Swapping side chains in a minibinder against a DUF3850 protein

The target, a DUF3850 domain-containing protein from Weeksellaceae: MDIHILKLEQPFFNHVFYNKKEFEVRKNDHDFKIGDRLKLVEVVPTPLEPKRFVIKEIKYILKGGQHGIDKDYVILGLKEINQ

The starting minibinder, 94 residues long: MSWEELSEEEKKKRIKEWLEWLGKESEEDLEAYFKFILSSAKDVEVLEKNANILVDVLKDQPPETIRKVGNALIESGYLSEEIVEKLREIVKKA

Predicted structure:
């Protein structure tokens, strides 16, 4: 299983961090697979600063090119990692 | 206040905190961080412009941080050959 490290801007970082948002819409450029993990890193305004992050597991993938979703994108369904 | 407006002491403090944070990450996460997160134009620009301060601060970090973060910086491809050679020396001594 791979870990994909991606930036996530506010307010969406907080929404995922606090489990309000349980999905991500991303360009299909990371070879995402069910069971892989996302490490979502907060975008902060100041360069070279410590950043918050949250780790989620991909439980579902909807590939684009259907349902009005651009073919270059995927929707990733996310779940908590059991502690 | 922008990075360019910071004093040298403020830059050292900021870089020290950043390196300490990186030192807590696994080698695999650091590789991905440099490849996918740090690659933003602003972060890389600031890193390049302050690389000498970076070397000075890194050499005073714990040996494990020096080796791990130093190697990630070397492999990033963002720093000049002069800086890379300085990093190689401090990693070798760590």
């Amino acid at each position: 299983m791979d870990i994909h490290i991606l930036k996530l801007e506010q307010p969406f970082f907080n929404h995922v961090f606090y489990n309000k948002k349980e999905f991500e819409v991303r360009k299909n450029d990371h070879d995402f697979k069910i069971g892989d993990r996302l490490k979502l890193v907060e975008v902060v305004p100041t360069p070279l600063e410590p950043k918050r992050f949250v780790i989620k597991e991909i439980k579902y993938i909807l590939k684009g090119g259907q349902h009005g979703i651009d073919k270059d994108y995927v929707i990733l369904g996310l779940k908590e990692i059991n502690q | 206040m922008s990075w360019e407006e910071l004093s040298e002491e403020e830059k050292k403090k900021r870089i020290k905190e950043w390196l300490e944070w990186l030192g807590k990450e696994s080698e695999e996460d650091l590789e991905a961080y440099f490849k996918f997160i740090l690659s933003s134009a602003k972060d890389v620009e600031v890193l390049e412009k302050n690389a000498n301060i970076l070397v000075d601060v890194l050499k005073d970090q714990p040996p494990e941080t020096i080796r791990k973060v130093g190697n990630a910086l070397i492999e990033s491809g963002y720093l000049s050959e002069e800086i890379v050679e300085k990093l190689r020396e401090i990693v070798k001594k760590a």

The target site combines strand residues (I3, I5, K7, K39, V41, F53) with a loop running from T46 to K51, so it offers both nonpolar surface and positive charge. At the start, binder E25 and D29 form salt bridges with target K39, binder helix 2 lies against the strands, and binder W3, W18 and W21 meet the loop.

All structures and binding outcomes here are computed predictions, not measurements. Each step starts from the running best and is compared with it, and its swaps are dropped unless noted.

1. Would E25→L/D29→A make a stronger or a weaker binder? Weaker, by prediction. Loop residue E25 and helix 2 residue D29 give up the negative charges that pair with target K39, and the variant has no reliable placement. Losing those salt bridges is the likely cause.

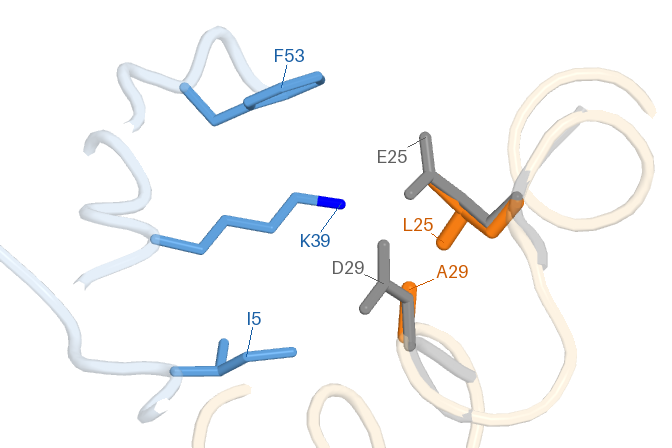
E25→L/D29→A laid onto the earlier pose near target I5, K39 and F53, with old side chains gray, new ones orange and target residues blue. Here and below, any dashes link polar atoms that lie close in one sampled model; only those that persist from model to model count as bonds in the text.

2. Is A32→W/I37→Y/L47→I bad news for binding? No, the predicted news is neutral. On helix 2, W32 extends beyond target I5 to L6, K7 and V41. Y37 leaves much of that patch for target V43 and K51, hydrogen bonding to the backbone of E42 and V44. Helix 3's I47 settles against target L48. The rearranged contacts bring no evident advantage.

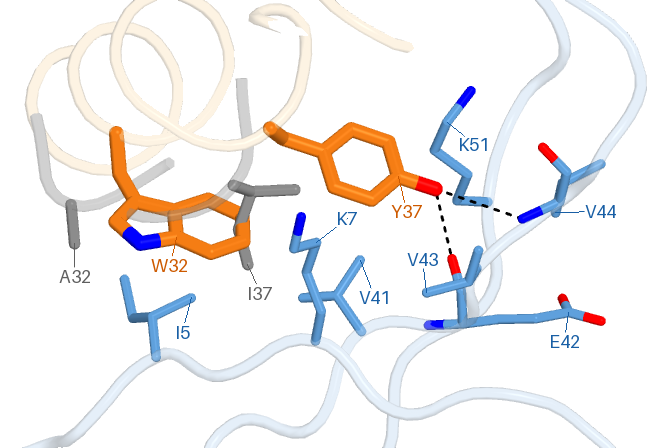
A32→W/I37→Y with target I5, K7, V41 to V44 and K51.

3. Is binding diminished by W21→Q/D29→E? No, predicted binding is greatly enhanced, and this becomes the running best. Helix 1's W21 lies on target P50 and K51, whereas Q21 rests on target F53 and hydrogen bonds to its backbone. E29 only grazes target K39, losing the salt bridge. The binder also shifts, moving its W3 onto target T46, E49 and P50. Shedding a bulky ring may allow a better fit, though neither swap is tested alone.

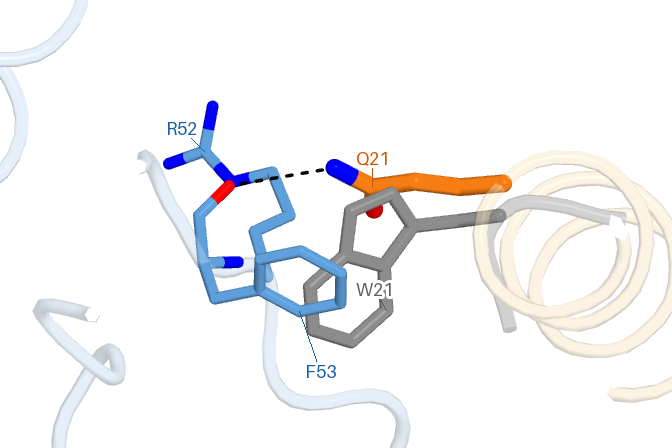
W21→Q near target R52 and F53, with the old binder laid onto the new pose.

4. After E25→D/E29→D, how well does the design bind? Less well than before, the prediction says. E25 bridges to target K39 and lies against F53, but D25 hardly reaches K39, and D29 makes no lasting contact. Charge is unchanged, so aspartate's shorter reach is the probable problem.

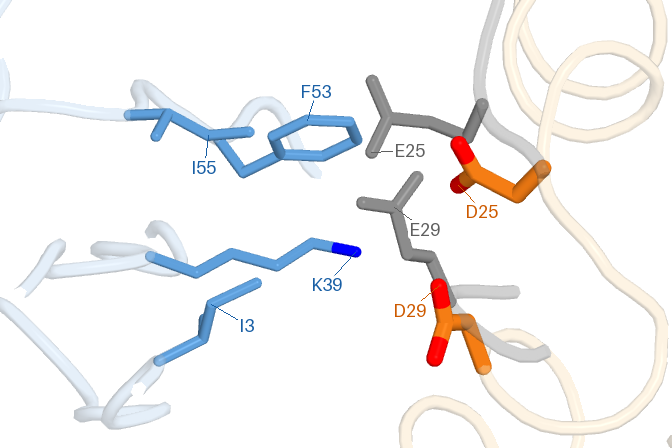
E25→D/E29→D with target I3, K39, F53 and I55.

5. Does A32→D/L79→K favor or disfavor binding? It strongly disfavors predicted binding. Binder A32 and loop residue L79 lightly brush target I5 and L48 respectively, and the variant finds no dependable pose. Placing charges beside these nonpolar residues may be costly.

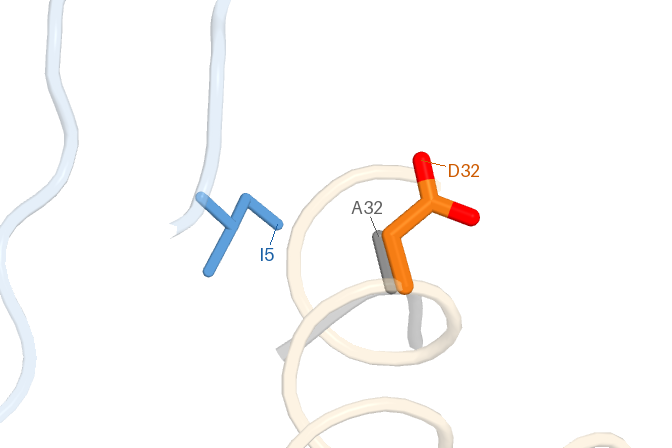
A32→D beside target I5.

6. Would L22→Y/L47→F strengthen or weaken binding? It is predicted to weaken it greatly. Helix 1's L22 skims target F53, while binder L47 sits against target P47 and L48. With both replaced, the pose becomes uncertain, perhaps because the larger rings do not fit.

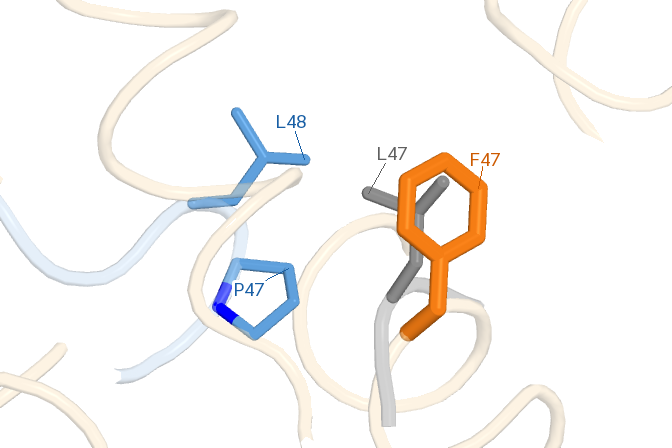
L47→F laid onto the earlier pose, with target P47 and L48.

7. Is W18→Y/F36→Y bad news? Yes, modelled binding suffers. On helix 1, Y18 loses tryptophan's contacts with target L48 and E49 and its hydrogen bond to the K51 backbone. On helix 2, Y36 gains a bond to the backbone of target K7 but leaves V41. Binder E25 and Y33 also lose target F53, so the cost may be spread widely.

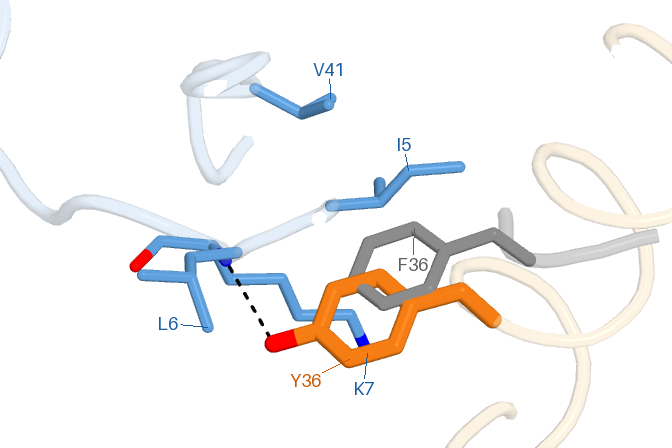
F36→Y with target I5, L6, K7 and V41.

8. Does I15→V/I37→D diminish binding? Yes, sharply, in the prediction. Helix 1's I15 touches target P50, and binder I37 lies along target K51, but the variant cannot be placed with confidence. Although aspartate could pair with lysine, nonpolar packing may matter more here.

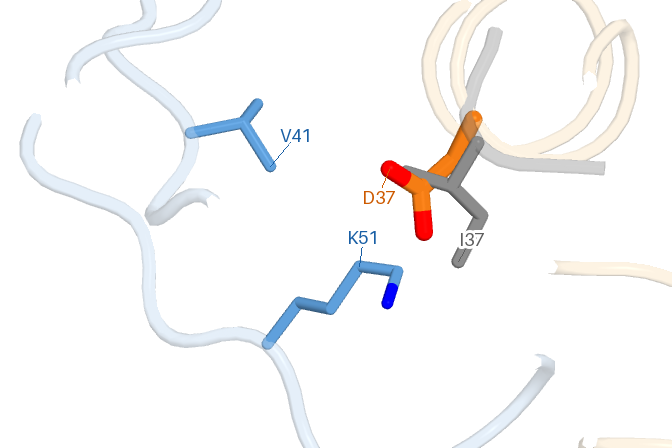
I37→D laid onto the earlier pose, with target V41 and K51.

9. How well does the design bind after R14→W/Y33→I? Far less well, as computed, and with no clear pose. Helix 1's R14 only grazes target P50, whereas helix 2's Y33 covers target V41 and F53 and bonds to the K51 backbone. Isoleucine lacks tyrosine's ring and hydroxyl, a plausible cause, though the added tryptophan could also interfere.

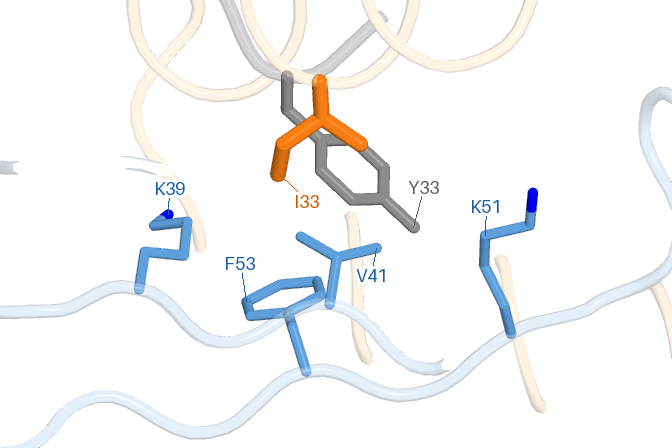
Y33→I with target K39, V41, K51 and F53.

10. Does W3→F/S40→D work for or against binding? It favors predicted binding, and both loop swaps join the running best. S40 has no stable partner, but D40 forms a salt bridge with target K7. F3 keeps target E49 and P50, while binder E4 takes over the contact with target T46. The new charge pair may explain the gain, but it is not tested separately.

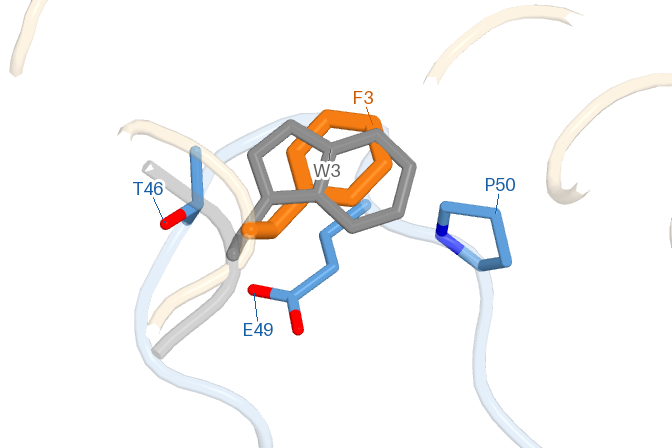
W3→F with target T46, E49 and P50.

11. Would F3→Y/F36→V/V44→P be a stronger or a weaker candidate? Stronger, by prediction, and all three swaps carry forward. Y3 adds a contact with target T46. The smaller V36 gives up target L6 and V41 but keeps I5 and K7, and its own backbone hydrogen bonds to K7. Position 44 makes no lasting contact before or after, so any effect of proline on helix 3 is presumably indirect.

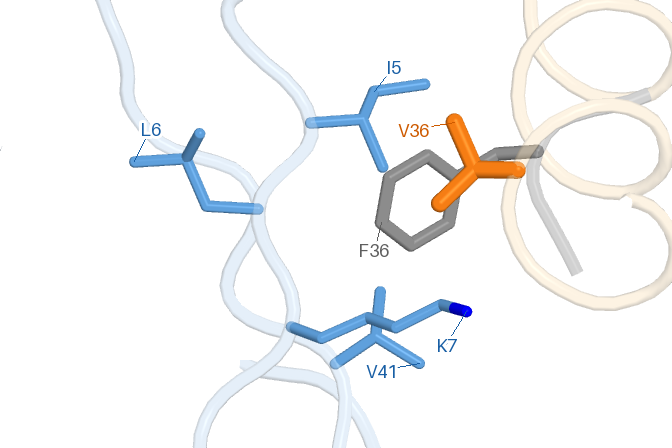
F36→V with target I5, L6, K7 and V41.

12. Does R14→I/L47→M/L79→V spell trouble? Yes, predicted binding suffers badly. Yet I14 still meets target P50, and M47 still meets target P47 and L48. V79 loses a faint contact and binder Y3 leaves target T46, while other contacts appear. These changes do not explain so large a drop.

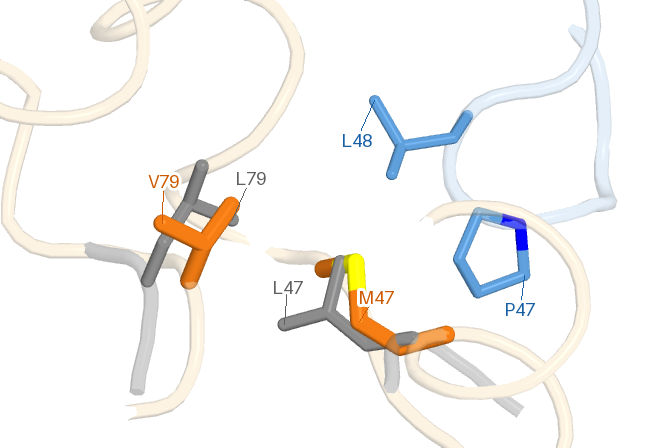
L47→M/L79→V with target P47 and L48.

13. Is binding diminished by K42→Q/L79→M? No, it is predicted to stay about the same. Before and after, these loop positions only brush target P47 and L48 respectively, which probably leaves little to gain or lose.

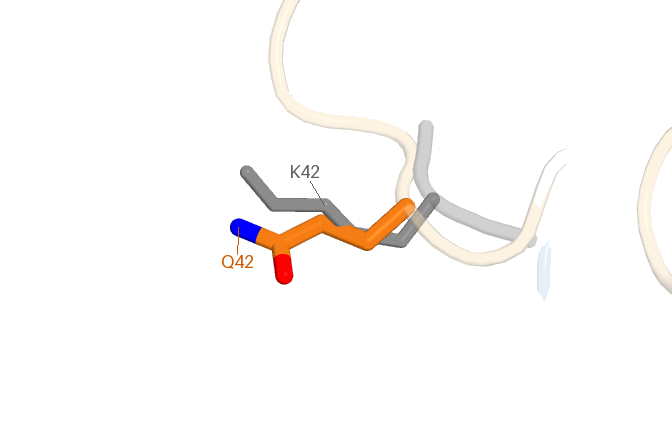
K42→Q, with no target residue near enough to draw.

14. After Y3→T/V46→I/L47→V, how does binding fare? Far worse, as modelled. T3 loses the ring's contacts with target T46, E49 and P50, and binder E4 and R14 also let go of that loop. On helix 3, I46 keeps target P47, but V47 no longer reaches target L48. The smaller side chains at 3 and 47 probably leave the loop poorly covered.

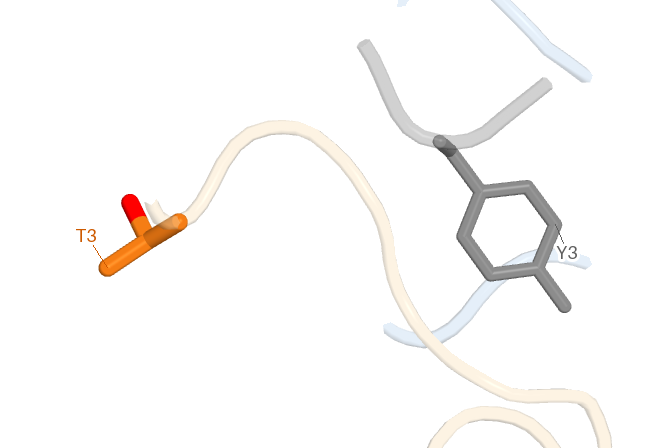
Y3→T, with the old binder laid onto the new pose and no target residue near enough to draw.

15. Does E25→T/D40→E favor or disfavor binding? It disfavors predicted binding. Short, neutral T25 loses the salt bridge to target K39 and the contact with F53. E40 still pairs with target K7, but binder V36 loses its bond there. Binder E29 now bridges to target K39, apparently without making up the loss.

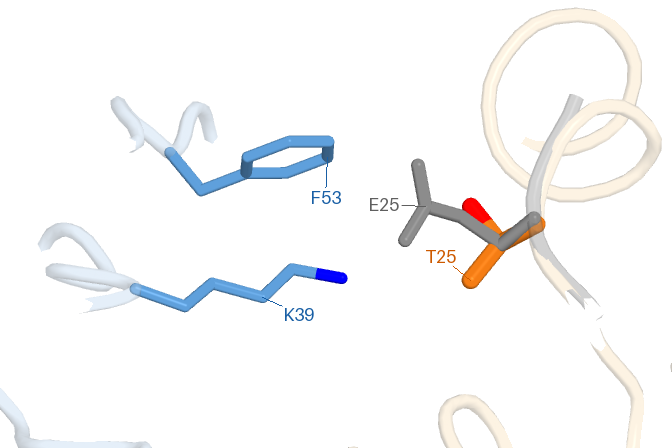
E25→T with target K39 and F53.

16. Would L38→K/L47→M bind more strongly or more weakly? More weakly, by prediction. Helix 2's L38 rests on target L48, whereas K38 has no steady partner. M47 keeps leucine's contacts, and other binder residues close in on target L48. Lysine may suit this nonpolar spot poorly, but methionine, shared with step 12, is also suspect.

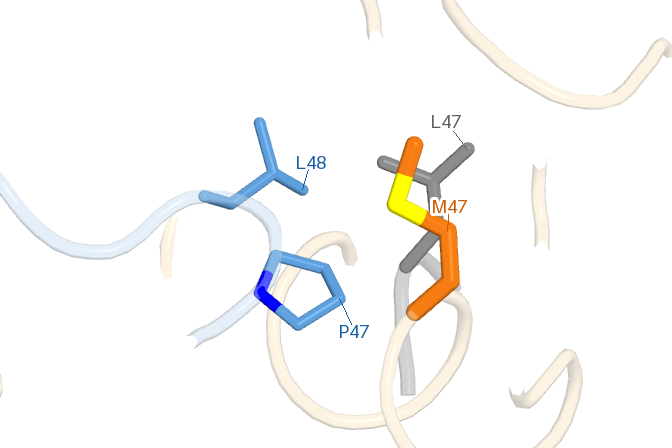
L47→M with target P47 and L48.

17. Is Y3→F/W18→Y/K42→D bad news for binding? No, the computed effect is about neutral. F3 loses target T46, Y18 retains only its packing against target P50 and K51, and D42 drifts from target P47. New contacts from binder A41, V46 and N50 to the same loop may compensate. Tyrosine at 18 is therefore not always costly.

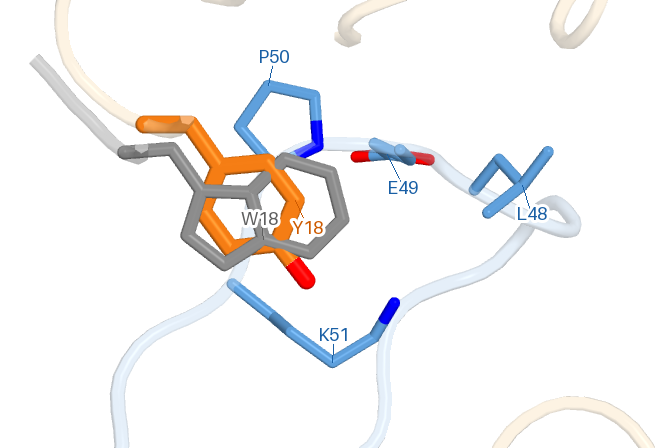
W18→Y with target L48, E49, P50 and K51.

18. Is binding reduced by V36→S/L54→R? Yes, the predicted reduction is large, and no trustworthy pose remains. V36 sits on target I5 and K7, and helix 3's L54 skims target L48. Serine offers less nonpolar surface, and arginine may disturb the packing around helix 3.

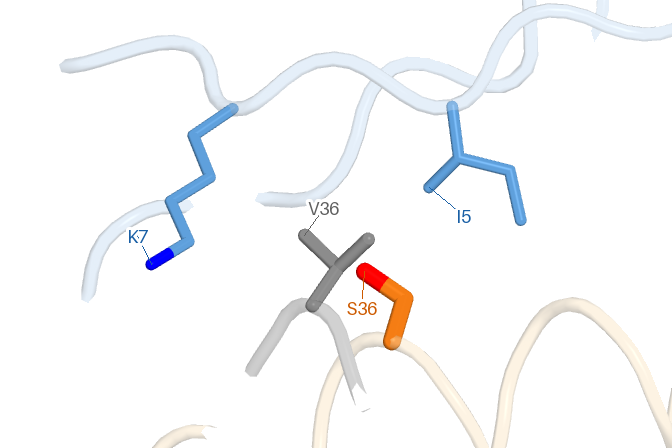
V36→S with target I5 and K7.

19. After E29→R/A32→D/L38→M, how well does the design bind? It is expected to bind less well. R29 loses a slight contact with target K39, D32 grazes target I5, and M38 keeps target L48. Binder W18 and V36 lose their hydrogen bonds, although S39 gains one. A positive charge near lysine or an acid beside isoleucine could be responsible.

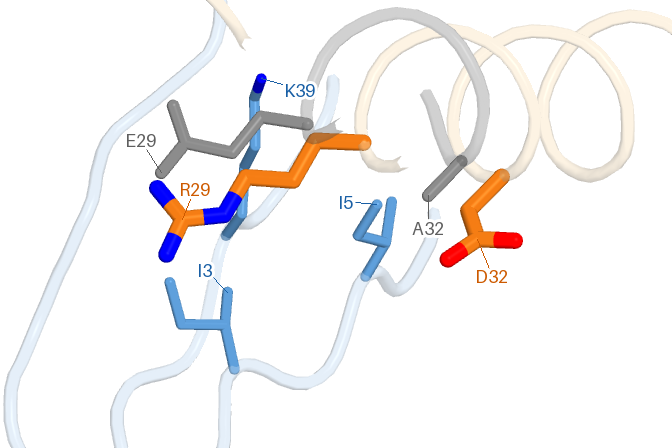
E29→R/A32→D with target I3, I5 and K39.

The overall best comes from step 11. It carries W3→Y/W21→Q/D29→E/F36→V/S40→D/V44→P and is predicted to bind far better than the start, with a confidently modelled interface.

Its sequence: MSYEELSEEEKKKRIKEWLEQLGKESEEELEAYFKVILSDAKDPEVLEKNANILVDVLKDQPPETIRKVGNALIESGYLSEEIVEKLREIVKKA

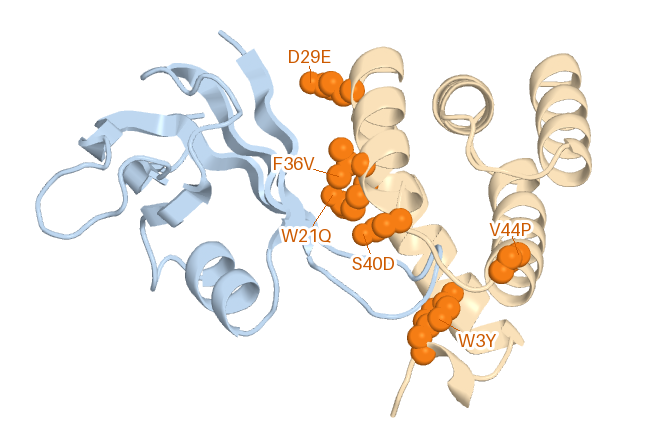
The final complex, with the target pale blue, the binder pale orange and side chains that differ from the start as orange spheres.

The predictions favor a binder that wraps the target loop in mostly nonpolar side chains: an aromatic ring at 3, tryptophan at 18 (tyrosine passes in one setting), isoleucines at 15 and 37, and leucines at 38 and 47. Along the strands, they favor glutamate at 25 reaching target K39, aspartate at 40 pairing with target K7, tyrosine at 33 over target V41, and compact valine at 36 against target I5 and K7. Glutamine in place of tryptophan at 21 accompanies the largest gain.

They disfavor shortening or neutralizing binder E25, removing the rings at 3 or 33, putting charge at 32, 37, 38 or 54, and using serine at 36 or phenylalanine, methionine or valine at 47. Because every step combines swaps, these preferences for single positions remain inferences.